User: The target is a DUF4367 domain-containing protein from Planococcus: MEYIIERNSSTRTDDKATDVQAAGLKEYVNYNVNEEGYKLHSIIPIPNGDHLVVLEPDNSIAYNIYYYDNDSGKMILEFETADMLEQLKLIKETDEVIIENSEGIFECKYVKSRINIFDSGSIISEVLDVFLTVNKVE

The starting binder is a nanobody, numbered sequentially along its chain: QVQLQESGGGLVQAGGSLRLSCVASGRTFRLVLDVWFRQAPGKERKFVAAIDDRQIKYAESVKGRFTISRDNAKNTVHLQMNSLKPEDTAVYYCHSRASYDGGDYWGKGTQVTVSS

Computed backbone of the complex, before any changes:
């Protein structure tokens, strides 16, 4: 995941310097931090009143995927990922999925998935359930 | 069916400590989001603290005094309550949201009474 480094224009020599440019910087930073999973690294003032906004990826963002046997309801694996969609695509597009856990090795096939979004009023939790056919090999 | 059971409540003098536990039993899927609420007589139920695998949040009124923790292997959530005040007197409820069925589970509550 890459840093974003972007020039954010503010007051220059033109006569149209406005509160809109300052609000634009605040809004841009708030959007990327609050909505896109970045952390503000730095805002660097440069000549002419412009700023470089440096956003770093928030590598602490991780999502849980829970793999269940569709027939029994037993959890086969808990898997942590930064990209639930990528993992879901891999599982859906793969003819044979092999999962190993402490109980053995299982041949699995995608059946369905469910996204859970829980809101406590203070924390929003997002997790993915993936339901598989499961056949123990070992 | 999942059942939540709180324990650790009781009567304590102001400045004292209590440790609440919430244990999930029955057919349990992974509990994803666990929350402590409290409700004083005649008042609305209020948020106290929440925890998931990555996040912890506290109500401002308890920050620095209360600590939430979770043991996923034992399906247990704890609330360590230090420096208790009479205004902490309430019934404390645990609330859990589960993977698999998206279930919404509540304990029956445990009374905490803080005398001055």

Reply: All structures and binding effects here are computed predictions rather than measurements.

User: The binder's Phe29, in CDR1, only grazes the target's Tyr68 and Gly73. Does isoleucine in its place hurt or help binding?

Reply: Neither, by prediction. Ile29 makes no steady target contact, so the ring seems dispensable. The starting design remains the reference, the best so far, on which each step builds.

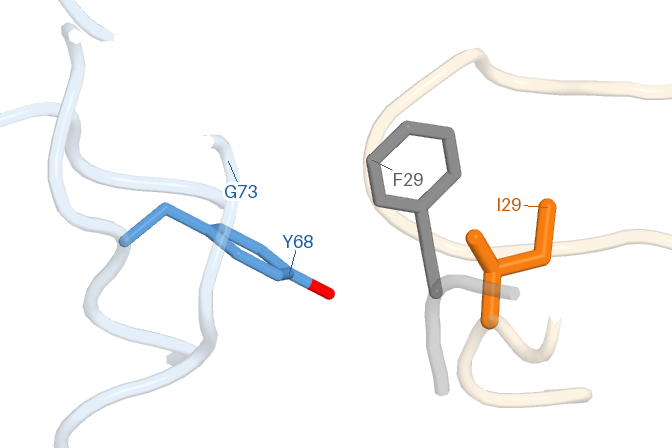
Isoleucine (orange) in place of Phe29 (gray), with target Tyr68 and Gly73 (blue). Each close-up shows one of several predicted models, with close polar atoms joined by dashes; the text counts only contacts that most of the models share.

User: Say we put leucine in place of Val32, which rests on target Phe118 and Val127. Gain, loss, or no real change?

Reply: A large predicted loss. No reliable binding arrangement emerges. Leucine is also hydrophobic, but its extra length may not fit against these target strands.

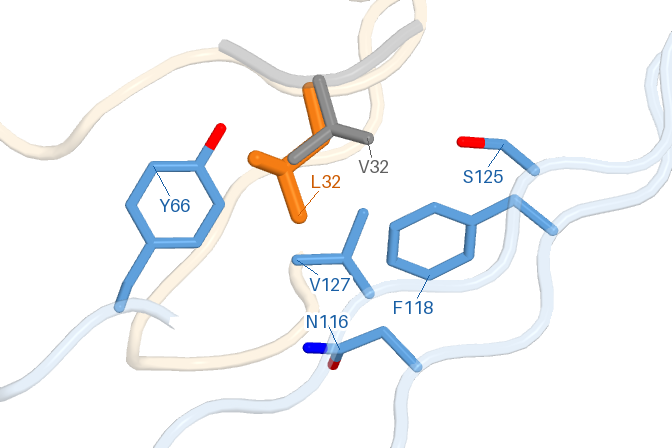
Leucine in place of Val32, with target Tyr66, Phe118 and Val127.

User: Estimate whether glutamate in place of Ile51, a CDR2 residue that brushes target Ile123, improves, impairs, or maintains binding.

Reply: Likely maintains. Glu51 has the same marginal contact, which probably explains why a charge is tolerated. The reference keeps isoleucine.

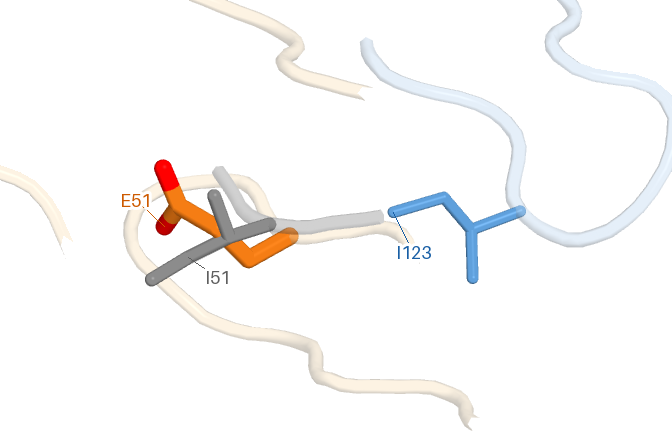
Glutamate in place of Ile51, with target Ile123.

User: Binder Arg30 lies against target Tyr66 and forms a salt bridge with Glu78, while Arg97 in CDR3 leans on target Phe118. With lysine in place of Arg30 and phenylalanine in place of Arg97, how would the binder fare?

Reply: Likely better than the reference, which it now replaces. Lys30 meets target Tyr66 and Met75, and Phe97 sits on target Phe118. Elsewhere, binder Val35 reaches target Ser120 and binder Arg54 hydrogen-bonds to target Asn64, while binder Gln55 loses its bond to the target's Ile124 backbone. Pairing two aromatic rings plausibly helps, but neither mutation can take the credit alone.

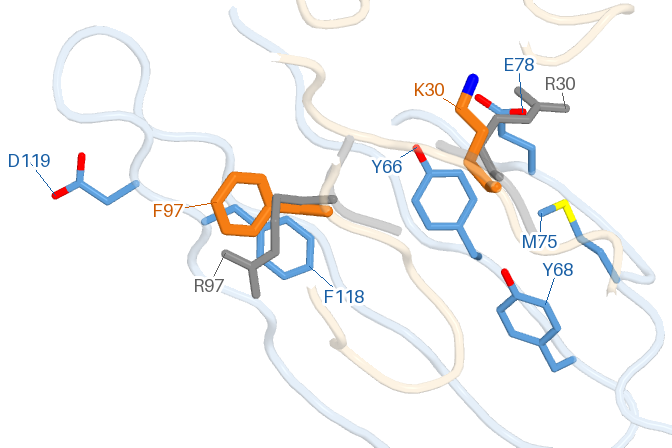
Lysine in place of Arg30 and phenylalanine in place of Arg97, with target Tyr66, Met75, Glu78 and Phe118.

User: Binder Asp52 hydrogen-bonds to target Ser125, and binder Ser99 touches target Tyr66 and hydrogen-bonds to Tyr68. Does glutamate in place of Asp52, with glycine in place of Ser99, hurt or help?

Reply: It is predicted to hurt badly, leaving no convincing complex. Glutamate may overshoot its partner, while glycine removes a hydroxyl and loosens the loop. Either could be responsible.

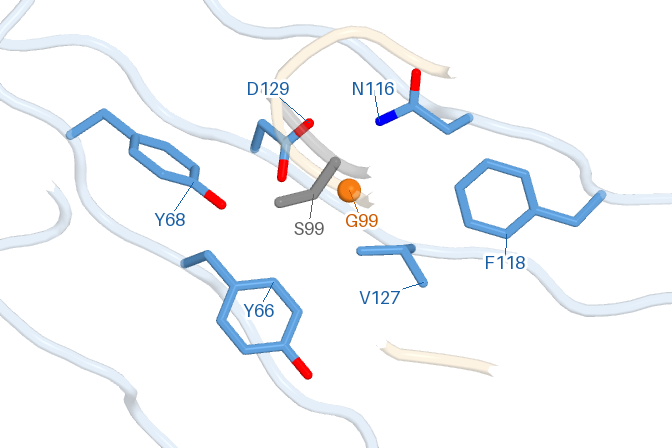
Glycine in place of Ser99, with target Tyr66, Tyr68 and Asp129.

User: Binder Tyr100 nestles against target Tyr68, Gly73 and Phe131, and its backbone hydrogen-bonds to target Arg114 and Asp129. Say we put leucine there. Gain, loss, or no real change?

Reply: A large computed loss, with no dependable placement on the target. Leucine probably cannot reproduce the broad, flat surface that tyrosine offers this aromatic patch.

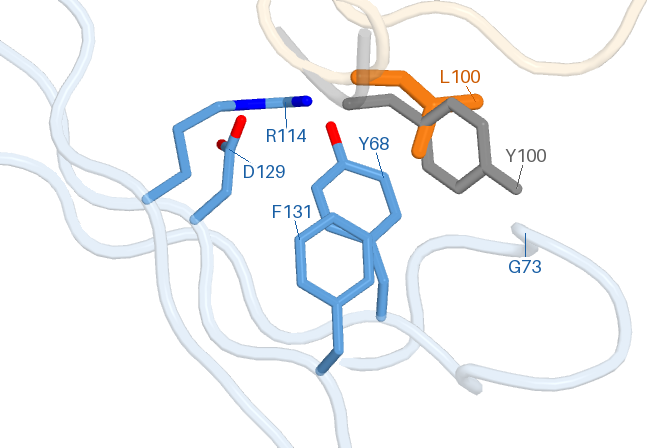
Leucine in place of Tyr100, with target Tyr68, Gly73 and Phe131.

User: Binder Arg54 touches target Ala62, hydrogen-bonds to Asn64 and forms a salt bridge with Glu80. Binder Asp101 skims target Arg114. Estimate the effect of lysine in place of Arg54 plus proline in place of Asp101.

Reply: Likely impairs binding. Lys54 keeps only the Ala62 contact, and Pro101 still skims Arg114. Binder Ser99 gains a backbone bond to Arg114, but binder Tyr100 loses both of its own, and binder Val35 leaves target Ser120. Lysine's more limited hydrogen bonding, a loop reshaped by proline, or both could explain it.

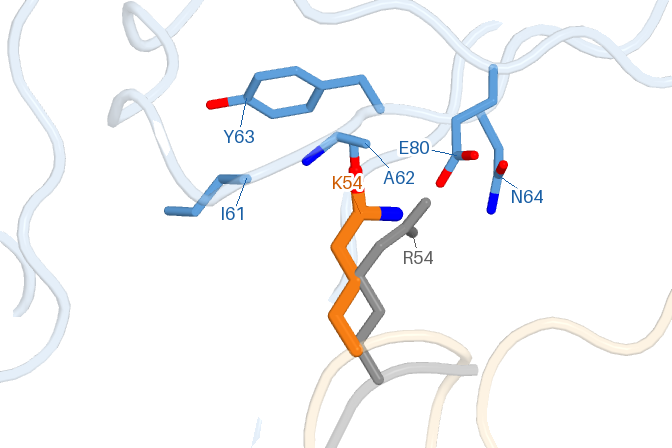
Lysine in place of Arg54, with target Ala62, Asn64 and Glu80.

User: Were the binder to carry leucine in place of Phe97, which sits on target Phe118, how would it fare?

Reply: Likely far worse than the reference. Leu97 still meets Phe118, though binder Val35 loses target Ser120. So small a change in contacts hardly explains the drop, but a flat ring may suit Phe118 better than a branched chain.

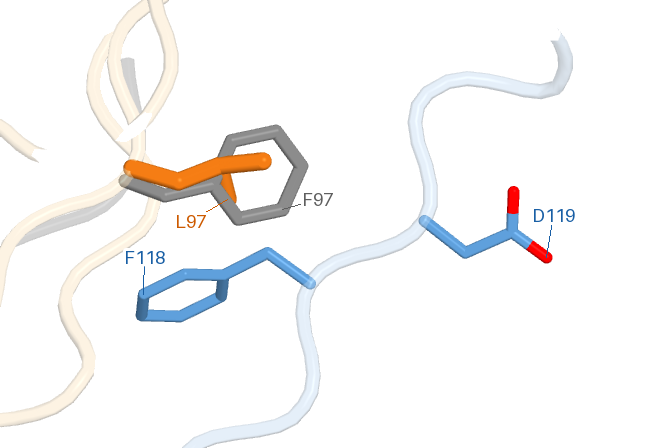
Leucine in place of Phe97, with target Phe118 and Asp119.

User: Binder Ala50 presses on target Ile123, which binder Ile51 only brushes. Does valine in place of Ala50, with serine in place of Ile51, hurt or help?

Reply: It hurts severely in the prediction, and no clear binding mode remains. Since position 51 tolerates glutamate, crowding by Val50 is the likelier cause, although this step does not isolate it.

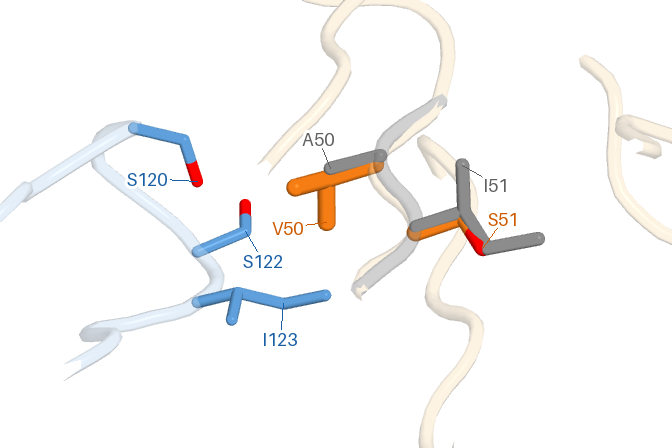
Valine in place of Ala50 and serine in place of Ile51, overlaid on the reference's pose, with target Ser120, Ser122 and Ile123.

User: Say we engineer isoleucine in place of Asp52, the hydrogen-bond partner of target Ser125. Gain, loss, or no real change?

Reply: A large expected loss, without a trustworthy bound structure. Isoleucine's side chain cannot accept a hydrogen bond, which suggests that this spot needs a polar group.

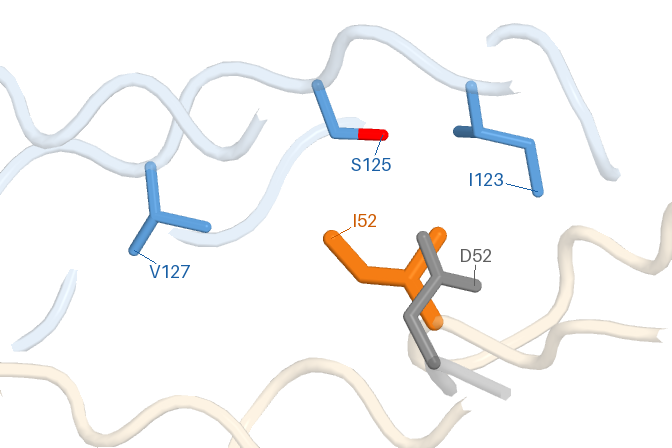
Isoleucine in place of Asp52, with target Ile123, Ser125 and Val127.

User: In the current reference, binder Val32 touches target Tyr66, Phe118 and Val127. Does asparagine in its place improve, impair, or maintain binding?

Reply: Likely impairs it greatly, and the binder finds no settled position. An amide is probably too polar for these neighbors. Together with the leucine result, this suggests that both size and hydrophobicity matter.

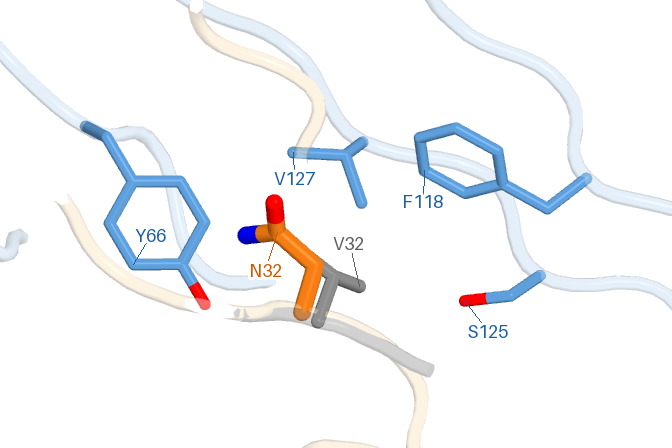
Asparagine in place of Val32, with target Tyr66, Phe118 and Val127.

User: Binder Leu33 spans target Phe118, Ser120, Ile123 and Ser125. How would alanine in its place fare?

Reply: Likely much worse than the reference. Ala33 merely grazes Ser125. Binder Asp52, Gln55 and Phe97 pick up contacts, but binder Val35 loses Ser120, and binder Arg54 loses target Asn64 and Glu80. A methyl group presumably leaves a hollow where leucine fills the interface.

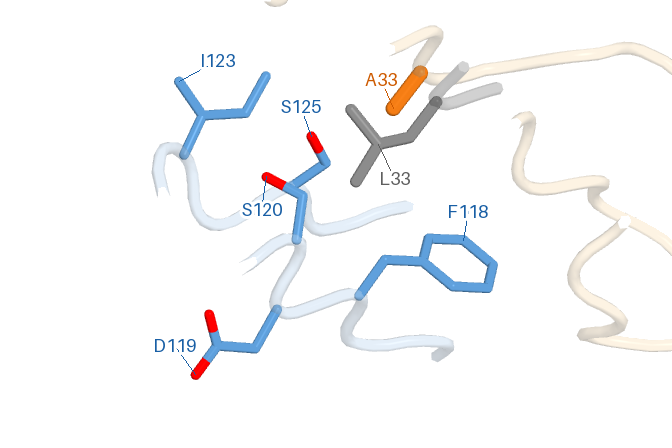
Alanine in place of Leu33, with target Phe118, Ser120, Ile123 and Ser125.

User: Binder Lys57 forms a salt bridge with target Glu35 and lies along Ser122 and Ile123. Does isoleucine in its place hurt or help?

Reply: It is expected to hurt greatly, with no credible docking. Isoleucine lacks both the charge and the flexible reach of lysine, and either may matter.

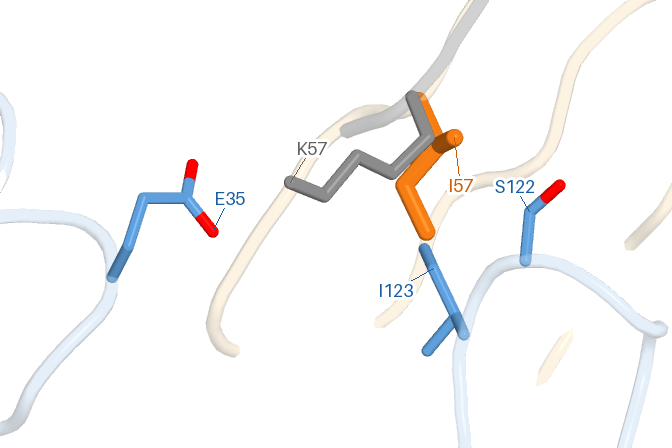
Isoleucine in place of Lys57, overlaid on the reference's pose, with target Glu35, Ser122 and Ile123.

User: Binder Arg27 hydrogen-bonds to the target's Ser72 backbone, and binder Tyr100 covers target Tyr68, Gly73 and Phe131. Say we put leucine in place of Arg27 and lysine in place of Tyr100. Gain, loss, or no real change?

Reply: A large predicted loss. Leu27 has no lasting contact, while Lys100 keeps tyrosine's partners and adds a bond to the Gly73 backbone. Binder Phe29 and Gln55 gain contacts, whereas binder Val35 and Arg54 lose some. The missing ring may matter, but the two mutations cannot be separated here.

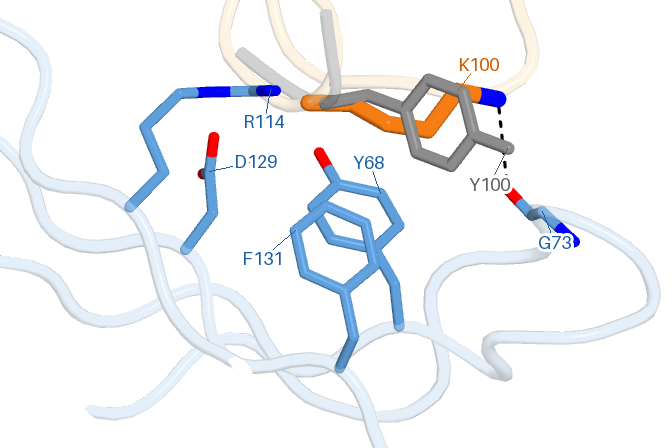
Lysine in place of Tyr100, with target Tyr68, Gly73 and Phe131.

User: Estimate whether valine in place of Ala98, which scarcely reaches target Phe118, improves, impairs, or maintains binding.

Reply: Likely improves, and this becomes the reference. Val98 still scarcely reaches Phe118, and binder Val35 loses target Ser120, so the contacts do not explain the gain. Valine's branching might steady CDR3.

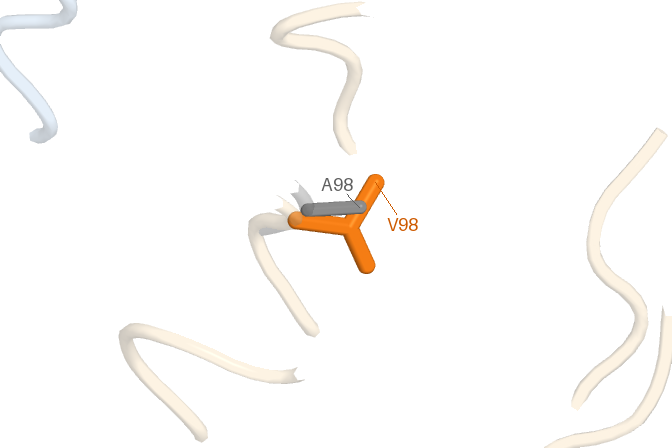
Valine in place of the binder's Ala98.

User: How would the binder fare with arginine in place of Tyr100, whose ring lies against target Tyr68, Gly73 and Phe131?

Reply: Likely far worse than the reference. Arg100 retains Tyr68, Gly73 and its backbone bonds, and adds a bond to the Gly73 backbone, but loses Phe131. Binder Lys57 gains contact with target Ser122. All the replacements at position 100 are consistent with a need for an aromatic ring.

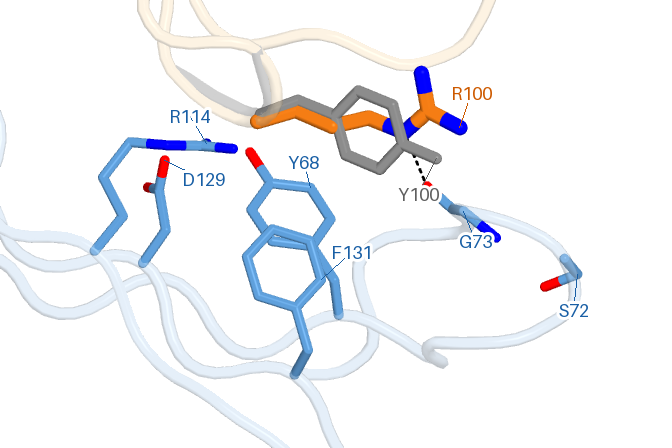
Arginine in place of Tyr100, with target Tyr68, Gly73 and Phe131.

User: Binder Gly102 lightly touches target Arg114, Asn116 and Phe118. Does leucine in its place hurt or help?

Reply: It is predicted to hurt sharply, giving no well-defined complex. There may be no room for a large side chain, or the loop may need glycine's backbone freedom.

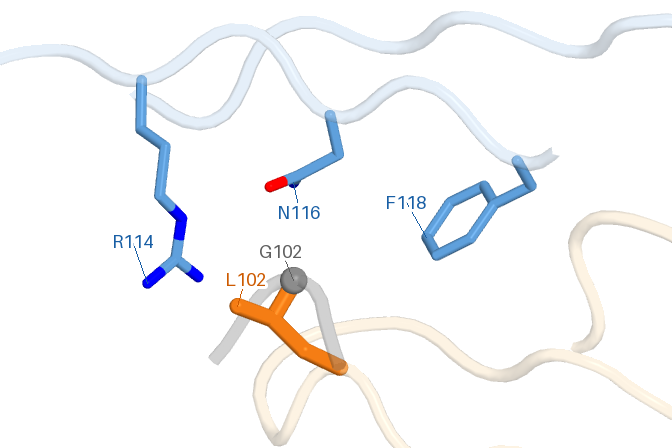
Leucine in place of Gly102, with target Arg114, Asn116 and Phe118.

User: Say we put phenylalanine in place of Val98, which just skims target Phe118. Gain, loss, or no real change?

Reply: A large modelled loss. Phe98 also just skims Phe118. Binder Asp53, Arg54 and Gln55 gain contacts, but binder Leu33 leaves target Ser120, and binder Arg54 and Ser99 lose hydrogen bonds to target Ala62 and Asp129, respectively. The bulky ring may shift the loops without adding useful contact itself.

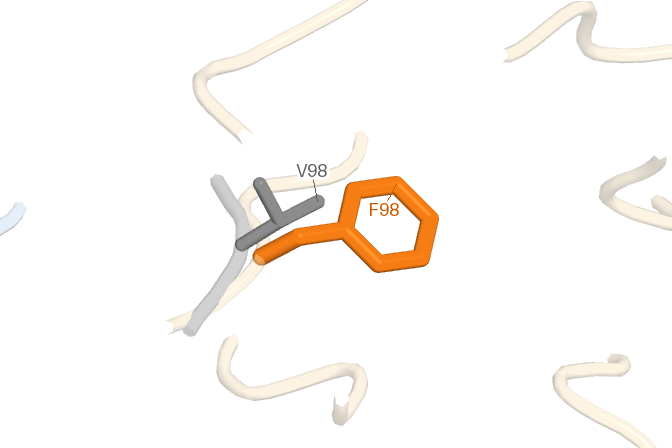
Phenylalanine in place of the binder's Val98.

User: Which design is best overall, and what does this target want from a binder?

Reply: The best design is: QVQLQESGGGLVQAGGSLRLSCVASGRTFKLVLDVWFRQAPGKERKFVAAIDDRQIKYAESVKGRFTISRDNAKNTVHLQMNSLKPEDTAVYYCHSFVSYDGGDYWGKGTQVTVSS

It carries lysine in place of Arg30, phenylalanine in place of Arg97 and valine in place of Ala98. It is predicted to bind far better than the start, with moderate confidence in the modelled interface.

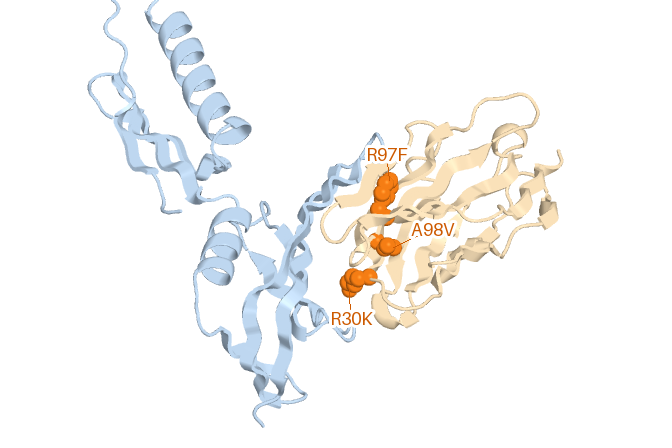
The final complex, with the target pale blue, the binder pale orange and the mutated side chains as orange spheres.

The predictions favor a closely fitted hydrophobic center over target Phe118, Ile123 and Val127, made from the binder's compact Val32, larger Leu33, aromatic Phe97 and probably a small residue at 50. They also favor aromatic Tyr100 against target Tyr68 and Phe131, with valine at 98 and glycine at 102 in the same loop.

Around that center, they favor keeping the binder's polar residues: Asp52 for target Ser125, Lys57 alongside target Ile123 and, less certainly, Arg54 for target Asn64 and Glu80 and Ser99 for target Tyr68. In the final model, binder Lys30 also forms a salt bridge with target Glu78. Binder positions 29 and 51 each tolerate a substitution.

The predictions argue against extra bulk at 32 or 102, a large ring at 98, polarity at 32, shrinking Leu33, hydrophobic replacements at 52 or 57, and giving up the rings at 97 and 100.